Client: The target is restriction endonuclease subunit S from Helicobacter pylori.

Target sequence: RLGDICEIGNGGAYETLIVENGDFKLISLNSIDIDGNLKNTMKRVNFYDNSLKQDDIVMVLSDVAHGDFLGLCAVIPSNDYVLNQRMGRLRIRNDCINILFLRLYINANQKYFKMQGQGSSQLNLSKKAIEDFEILLPPLDEQIAIANIL

Starting minibinder: MSRRPLYWEVLLGRYRDGEFLAALYRYREGAFSYDYEEEIQEAGLTEEEARRAVRERTGSRRAEEELERLLEEWR

Predicted structure:
């Protein structure tokens, strides 16, 4: 289960604190593209907090229509990101998991997350649905090899 | 089916000028904070003002202990 290998949380309700030329990037629902990559253009804030650190995974928790973005995730590359409340954070609990492998695995299994979306006009992932995601982990060396090829 | 307990989550931010932002959410364990029952967000705080806000607004020893841990990380 993903909940056994990651601490799962979310960010703050920082919409009123957005500034145009802030020093820190705010990860929000529009920060991840359809391919599961961080976009080049992001909202900004002028503070840094404990919501994100380098090598955290961020995940889309809400979407509309068919949920095409639901569960897509990206790895945080540096310590200048702050997390908005509608985005999930997954942080590895121990050293048994390669973070790049995990991100690739989750994105390859987006169908599970789309099926777990709850709601009618807006779909939301529950923390339980994310925690209950079953992961078949190869040995760490194989995880690294797979992540380096992809 | 019993409800999971409510708890206060503490997010502590710091601006370039050194002042703090305290974002405090009271919600059910096992949920996400956007389903909060209470929200407090205060900016422009000194270290002591952040301590006071958490102590007085939450009444939670767990939240106070988390704040102290976060403050230590900023030192």
């Amino acid at each position: 289960r993903l909940g056994d290998i990651c601490e799962i949380g979310n960010g703050g309700a920082y919409e009123t604190l957005i500034v145009e030329n802030g020093d820190f990037k705010l990860i929000s629902l529009n920060s991840i593209d359809i391919d599961g990559n961080l976009k080049n253009t992001m909202k900004r804030v002028n503070f840094y907090d404990n919501s994100l650190k380098q090598d955290d995974i961020v995940m889309v928790l809400s979407d509309v229509a068919h949920g095409d973005f639901l569960g897509l995730c990206a790895v945080i590359p540096s310590n200048d990101y702050v997390l908005n409340q509608r985005m999930g954070r997954l942080r590895i609990r121990n050293d048994c998991i390669n973070i790049l492998f995990l991100r690739l695995y989750i994105n390859a299994n987006q169908k599970y997350f789309k099926m777990q979306g709850q709601g009618s006009s807006q779909l939301n992932l529950s923390k339980k649905a994310i925690e209950d995601f079953e992961i078949l982990l190869p040995p760490l060396d194989e995880q690294i090899a797979i992540a380096n090829i992809l | 089916m019993s409800r999971r307990p409510l708890y206060w989550e503490v997010l502590l931010g710091r601006y370039r000028d050194g002042e703090f932002l305290a974002a405090l959410y009271r919600y059910r364990e096992g949920a996400f904070s956007y389903d909060y029952e209470e929200e407090i967000q205060e900016a422009g705080l000194t270290e002591e003002e952040a301590r006071r806000a958490v102590r007085e607004r939450t009444g939670s020893r767990r939240a106070e202990e988390e704040l102290e841990r976060l403050l230590e990380e900023w030192r």

Consultant: All structures and effects of sequence changes here are inferred from computational predictions, not measured.

Client: Does p.Tyr36Phe disrupt the binder's association with the target?

Consultant: No, predicted association is essentially unaffected. With or without its hydroxyl, this loop ring only grazes target Gln85. The starting design remains the template, meaning the best design so far.

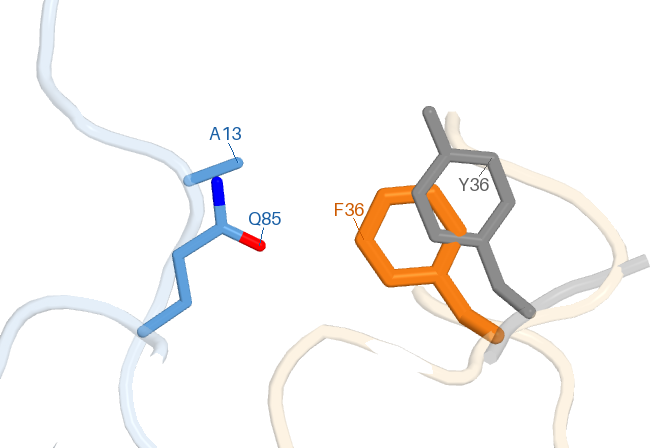
p.Tyr36Phe near target Ala13 and Gln85, with the old side chain gray, the new one orange and target residues blue. Throughout, dashed lines are the polar contacts of just the one model drawn; a bond that most other predictions lack is treated as absent in the text.

Client: I only have budget for mutants that improve binding. Does p.Phe32Gly qualify?

Consultant: It doesn't; predicted binding is flat. The loop loses a ring that rests against target Ile8, Gly9, Asn10, Leu61, Lys127 and Ile130. New contacts, including binder Tyr27 against target Asn10, may compensate.

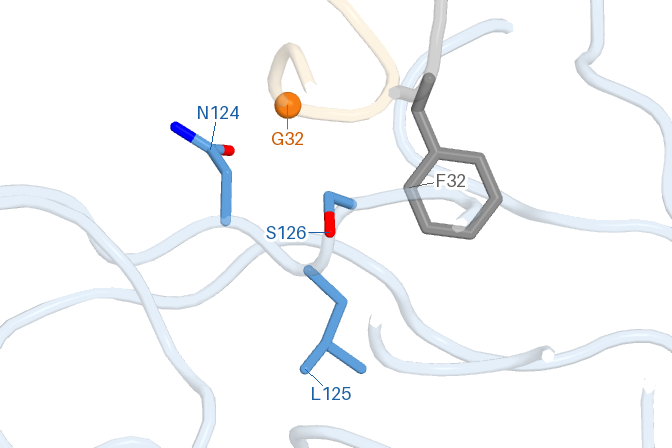
p.Phe32Gly near target Asn124, Leu125 and Ser126, with the old binder overlaid on the new pose.

Client: Is p.Arg14Leu + p.Phe32Leu + p.Ser33Val a poorer binder than the template?

Consultant: Yes, it is predicted to be far poorer, with no reliable placement. Valine lacks the hydroxyl through which binder Ser33 hydrogen-bonds to target Asn10 and Gln85. That may matter, though the substitutions cannot be separated.

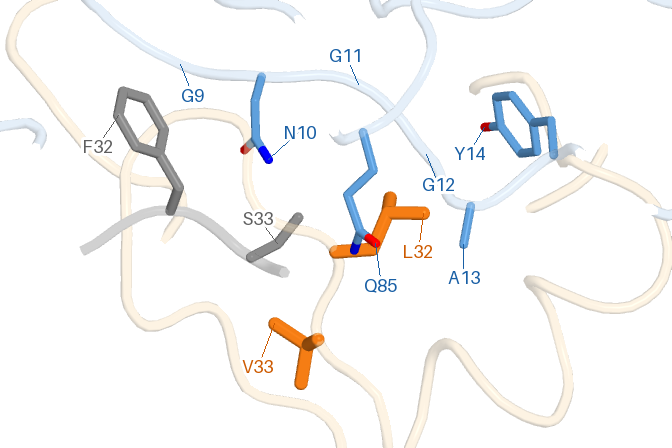
p.Phe32Leu and p.Ser33Val on the template's pose, near target Gly9, Asn10 and Gln85.

Client: Does p.Leu11Phe make the binder stick better?

Consultant: No, modelled binding stays roughly where it was. The larger side chain on the first strand still lies against target Gly11 and also reaches Ser51, without evident benefit.

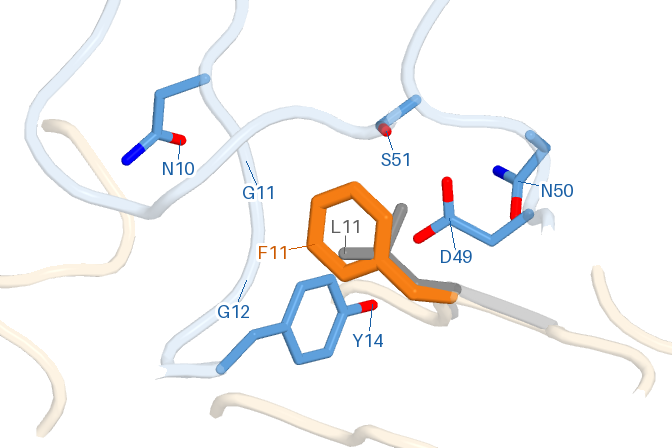
p.Leu11Phe near target Asn10, Gly11 and Ser51.

Client: Does p.Val10Ile disrupt association?

Consultant: No, computed association hardly changes. Either side chain on this strand only brushes target Asn50, so the extra carbon seems to have little to grip.

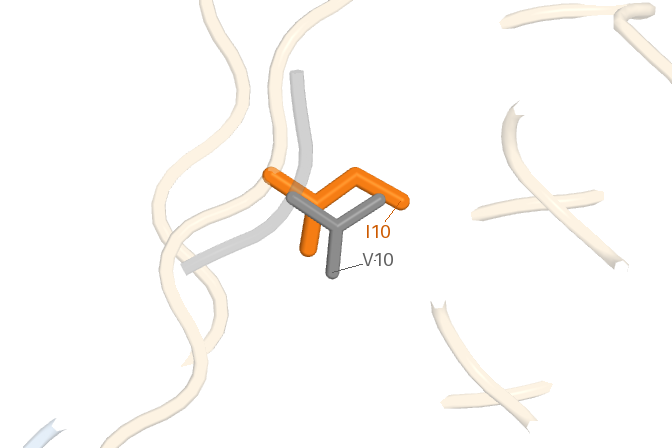
p.Val10Ile, with no target residue close enough to draw.

Client: Does p.Leu12Thr + p.Gly13Asp + p.Gln41Glu qualify for my budget?

Consultant: It doesn't; predicted binding drops sharply, leaving the pose uncertain. In the template, binder Gly13 sits near target Asp49, and binder Gln41 near target Tyr14 and Leu17. Adding negative charges beside an acid and a hydrophobic patch could be costly.

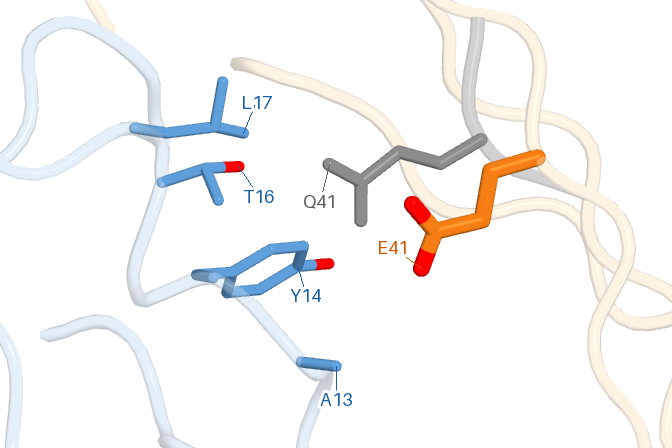
p.Gln41Glu on the template's pose, near target Ala13, Tyr14, Thr16 and Leu17.

Client: Is p.Leu12Phe + p.Tyr34Gln + p.Glu39Gln a poorer binder?

Consultant: No, it is predicted to be equivalent. Binder residue 12 keeps its backbone hydrogen bond to target Asn50, and residue 39 stays peripheral. In the loop, Gln34 still meets target Arg86 and trades a hydrogen bond to target Leu125 for one to Asn124, perhaps an even exchange.

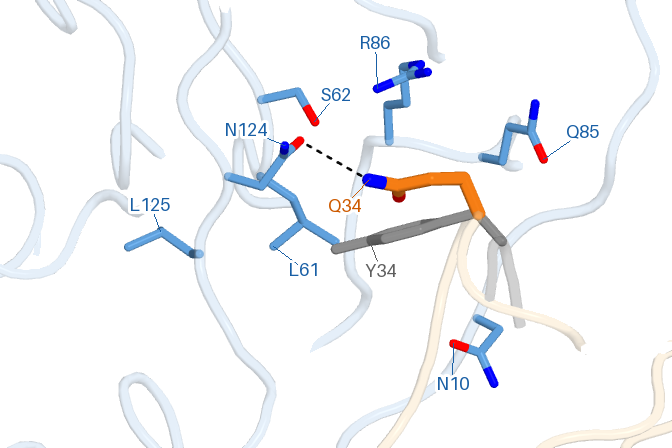
p.Tyr34Gln near target Arg86, Asn124 and Leu125.

Client: Next in my panel is p.Trp74His. Does it stick better?

Consultant: Yes, predicted binding improves, and this mutant becomes the template. Tryptophan on the second helix leans on target Tyr48, whereas the smaller histidine scarcely reaches it. Binder Tyr25 also loses its packing against target Ala13, so the contacts don't explain the gain.

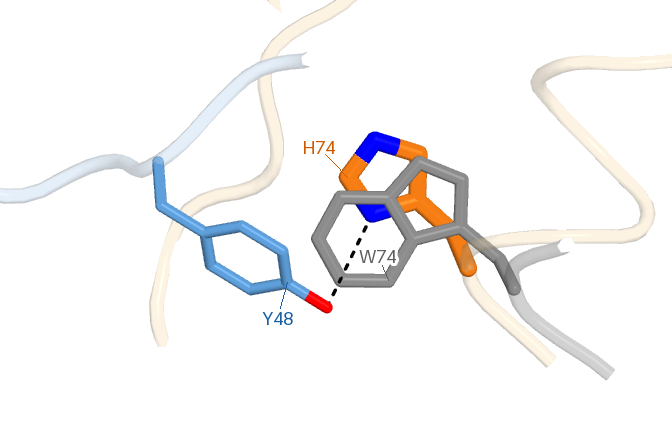
p.Trp74His beside target Tyr48.

Client: Does p.Val10Ala + p.Tyr25Asp + p.Phe32His disrupt association?

Consultant: Yes, predicted association is severely disrupted, and no dependable pose emerges. Binder Tyr25, on the second strand, covers target Gly12 and hydrogen-bonds to the backbone of Ala13. A short, charged aspartate probably cannot do likewise, though the other substitutions may contribute.

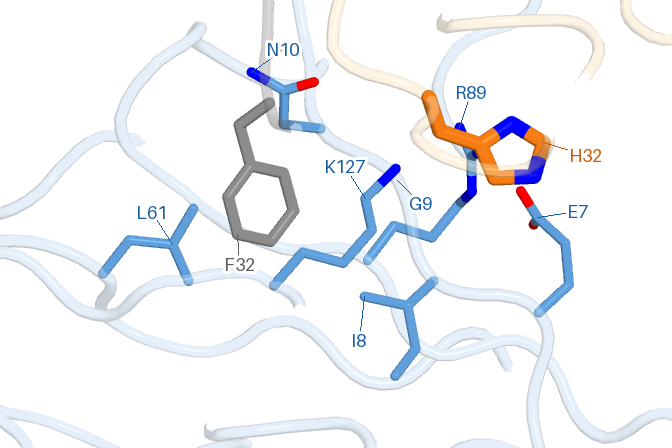
p.Phe32His on the template's pose, near target Ile8, Leu61 and Lys127.

Client: Does p.Glu9Lys + p.Leu12Lys + p.Gly30Lys earn a place in my budget?

Consultant: It doesn't; expected binding falls steeply, with no clear placement. Binder Gly30 lies near target Lys127, so lysine there might be repelled. The other lysines could disturb the first strand, where Leu12 makes a backbone hydrogen bond to target Asn50.

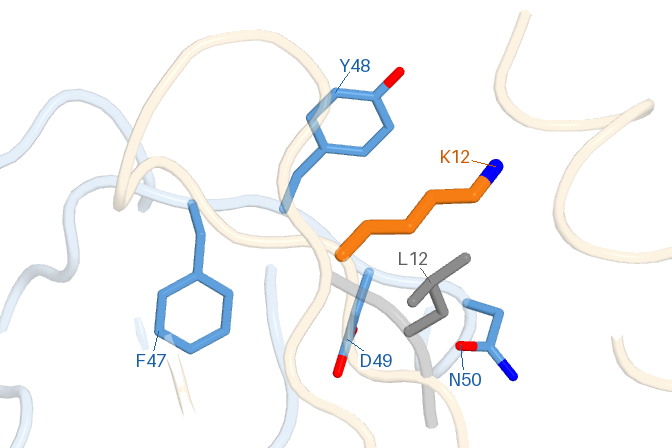
p.Leu12Lys on the template's pose, near target Tyr48, Asp49 and Asn50.

Client: Is p.Leu12Tyr + p.Tyr15Val + p.Tyr34Ala a poorer binder?

Consultant: Yes, far poorer in the prediction, and its pose is unresolved. Binder Tyr15 normally lies against target Asn46 and Phe47, and binder Tyr34 against target Gln85 and Arg86. Shrinking both plausibly strips packing from two patches at once.

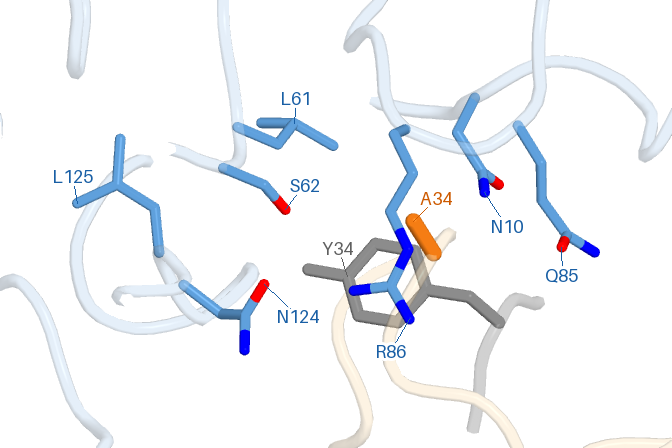
p.Tyr34Ala on the template's pose, near target Gln85, Arg86 and Leu125.

Client: Does p.Leu21Tyr + p.Phe32Ser + p.Tyr34Phe help it stick?

Consultant: No, modelled binding is much worse, without a trustworthy pose. Binder Leu21 nestles among target Tyr14, Leu17 and Phe47, where tyrosine may be too bulky. Positions 32 and 34 tolerate some other changes, which casts suspicion on 21 without isolating it.

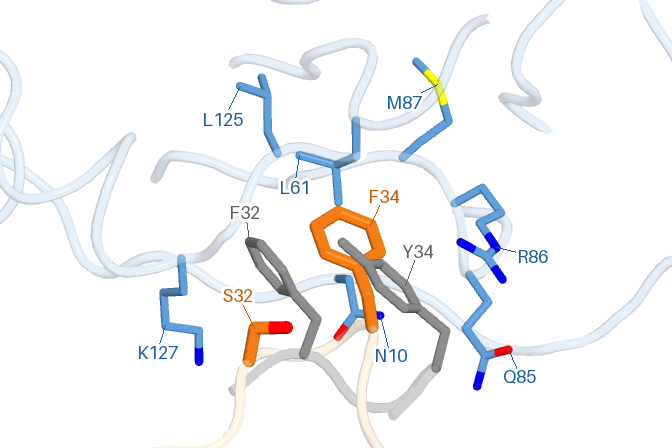
p.Tyr34Phe and p.Phe32Ser on the template's pose, near target Leu61, Arg86 and Lys127.

Client: Does p.Leu11Lys + p.Tyr34Met + p.Glu73Ala disrupt association?

Consultant: No, predicted association is promoted, making this the new template. Binder Lys11 keeps contact with target Gly11 and adds a hydrogen bond to the backbone of Asn10, which leucine's side chain cannot make. Flexible Met34 stays against target Arg86 but gives up the bond to Leu125, while Ala73 removes a charge near target Asn50. Any of the three could be responsible.

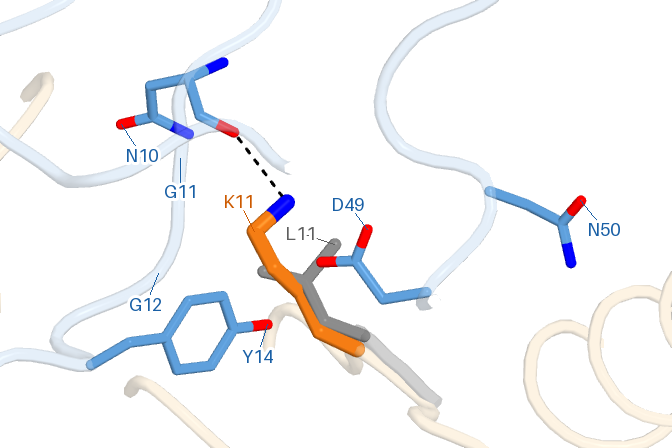
p.Leu11Lys near target Asn10, Gly11 and Gly12.

Client: Does p.Leu12Lys + p.Phe32His + p.Ser33Thr qualify as an improvement?

Consultant: It doesn't; computed binding plunges, and the placement is unreliable. Binder Leu12 only skims target Tyr48 and Asp49 in this template. Histidine brings polarity toward target Ile8 and Leu61, and threonine's extra methyl might crowd the loop near target Asn10, but the cause is uncertain.

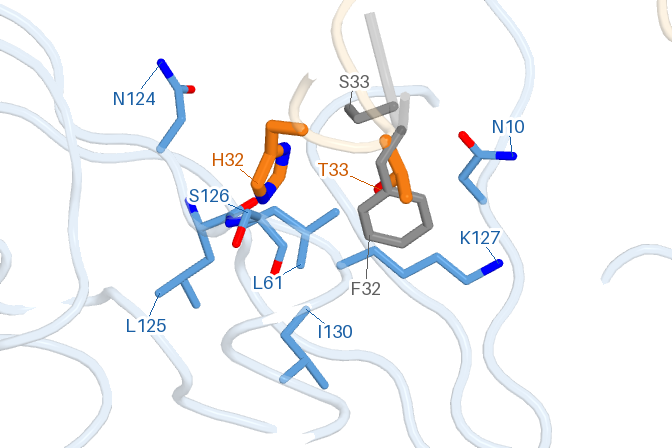
p.Phe32His and p.Ser33Thr on the template's pose, near target Asn10, Leu61 and Lys127.

Client: Is p.Leu12Phe + p.Tyr36Phe + p.Ala73Val a poorer binder?

Consultant: Yes, it is expected to be far poorer, although all three new side chains make only glancing contact. Elsewhere, binder Arg16 loses its salt bridge to target Asp23, and binder Leu21 its packing against target Tyr14. Both phenylalanines are tolerated in earlier mutants, so Val73, the combination or the changed template may shift the fit.

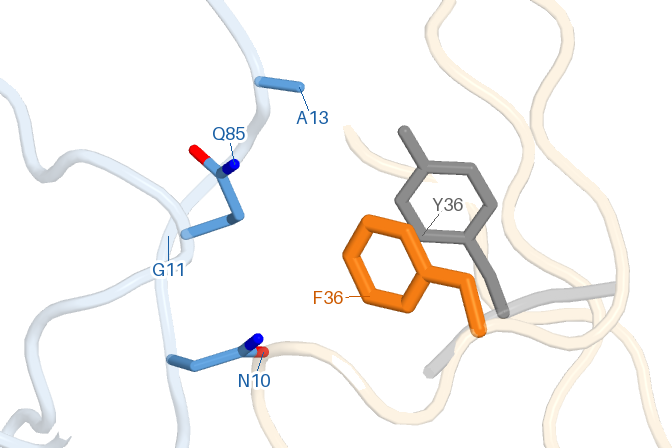
p.Tyr36Phe near target Asn10, Gly11, Ala13 and Gln85.

Client: Does p.Arg14Lys + p.Tyr36Ala + p.Glu39Met make it stick better?

Consultant: Yes, predicted binding improves, and this becomes the template. Binder Lys14 preserves the backbone pairing with target Tyr48. Ala36 gives up packing against target Ala13, while uncharged Met39 brushes Ala13 and Gln85. Binder Ser33 regains hydrogen bonds to target Asn10 and Gln85, suggesting a better-seated loop, though no single substitution can take credit.

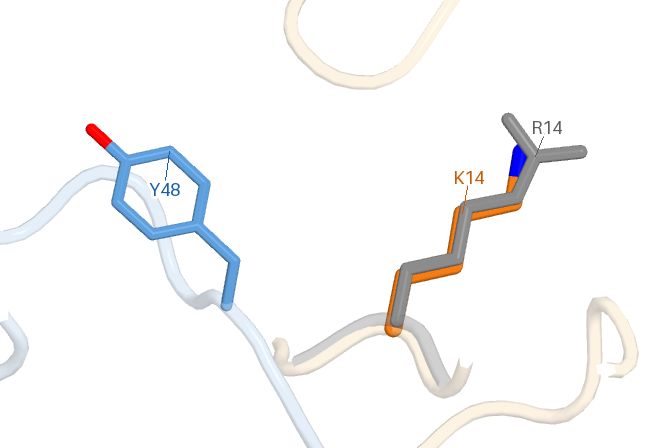
p.Arg14Lys beside target Tyr48.

Client: Which design is best overall?

Consultant: This last template, predicted to bind far better than the start. It carries p.Leu11Lys + p.Arg14Lys + p.Tyr34Met + p.Tyr36Ala + p.Glu39Met + p.Glu73Ala + p.Trp74His.

Final sequence: MSRRPLYWEVKLGKYRDGEFLAALYRYREGAFSMDAEEMIQEAGLTEEEARRAVRERTGSRRAEEELERLLEAHR

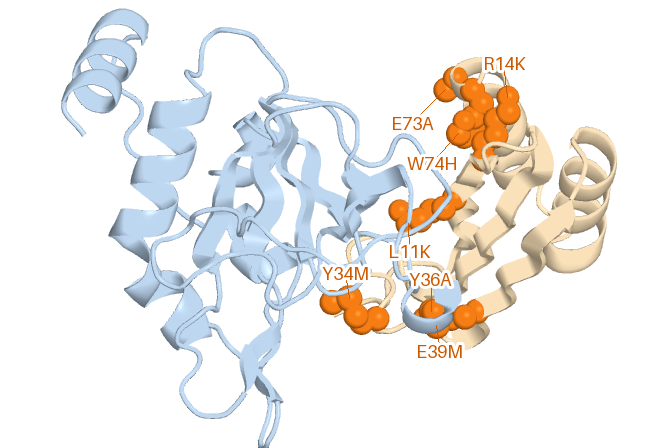
The final complex, with the target pale blue, the binder pale orange and side chains that differ from the start as orange spheres.

Client: What does this target want from a binder?

Consultant: Along the binder's strands, the predictions favor aromatic Tyr15 and aliphatic Leu21 around target Phe47, with Lys11 and Tyr25 offering hydrogen bonds to the target backbone at Asn10 and Ala13. Binder residue 14 pairs with target Tyr48 through its backbone, and positively charged Arg16 meets target Asp23.

In the binder's loop, they favor small, polar Ser33 against target Asn10 and Gln85, and a side chain at 34 long enough to lie along target Arg86. Binder Phe32 packs widely, yet is dispensable in the starting design. Histidine over tryptophan at 74 is the only gain traced to one substitution.

The predictions argue against β-branched residues at binder position 33, shrinking 15 or 25, enlarging 21, and adding charge beside like charge on the target. Each warning is tentative, because it rests on combined substitutions.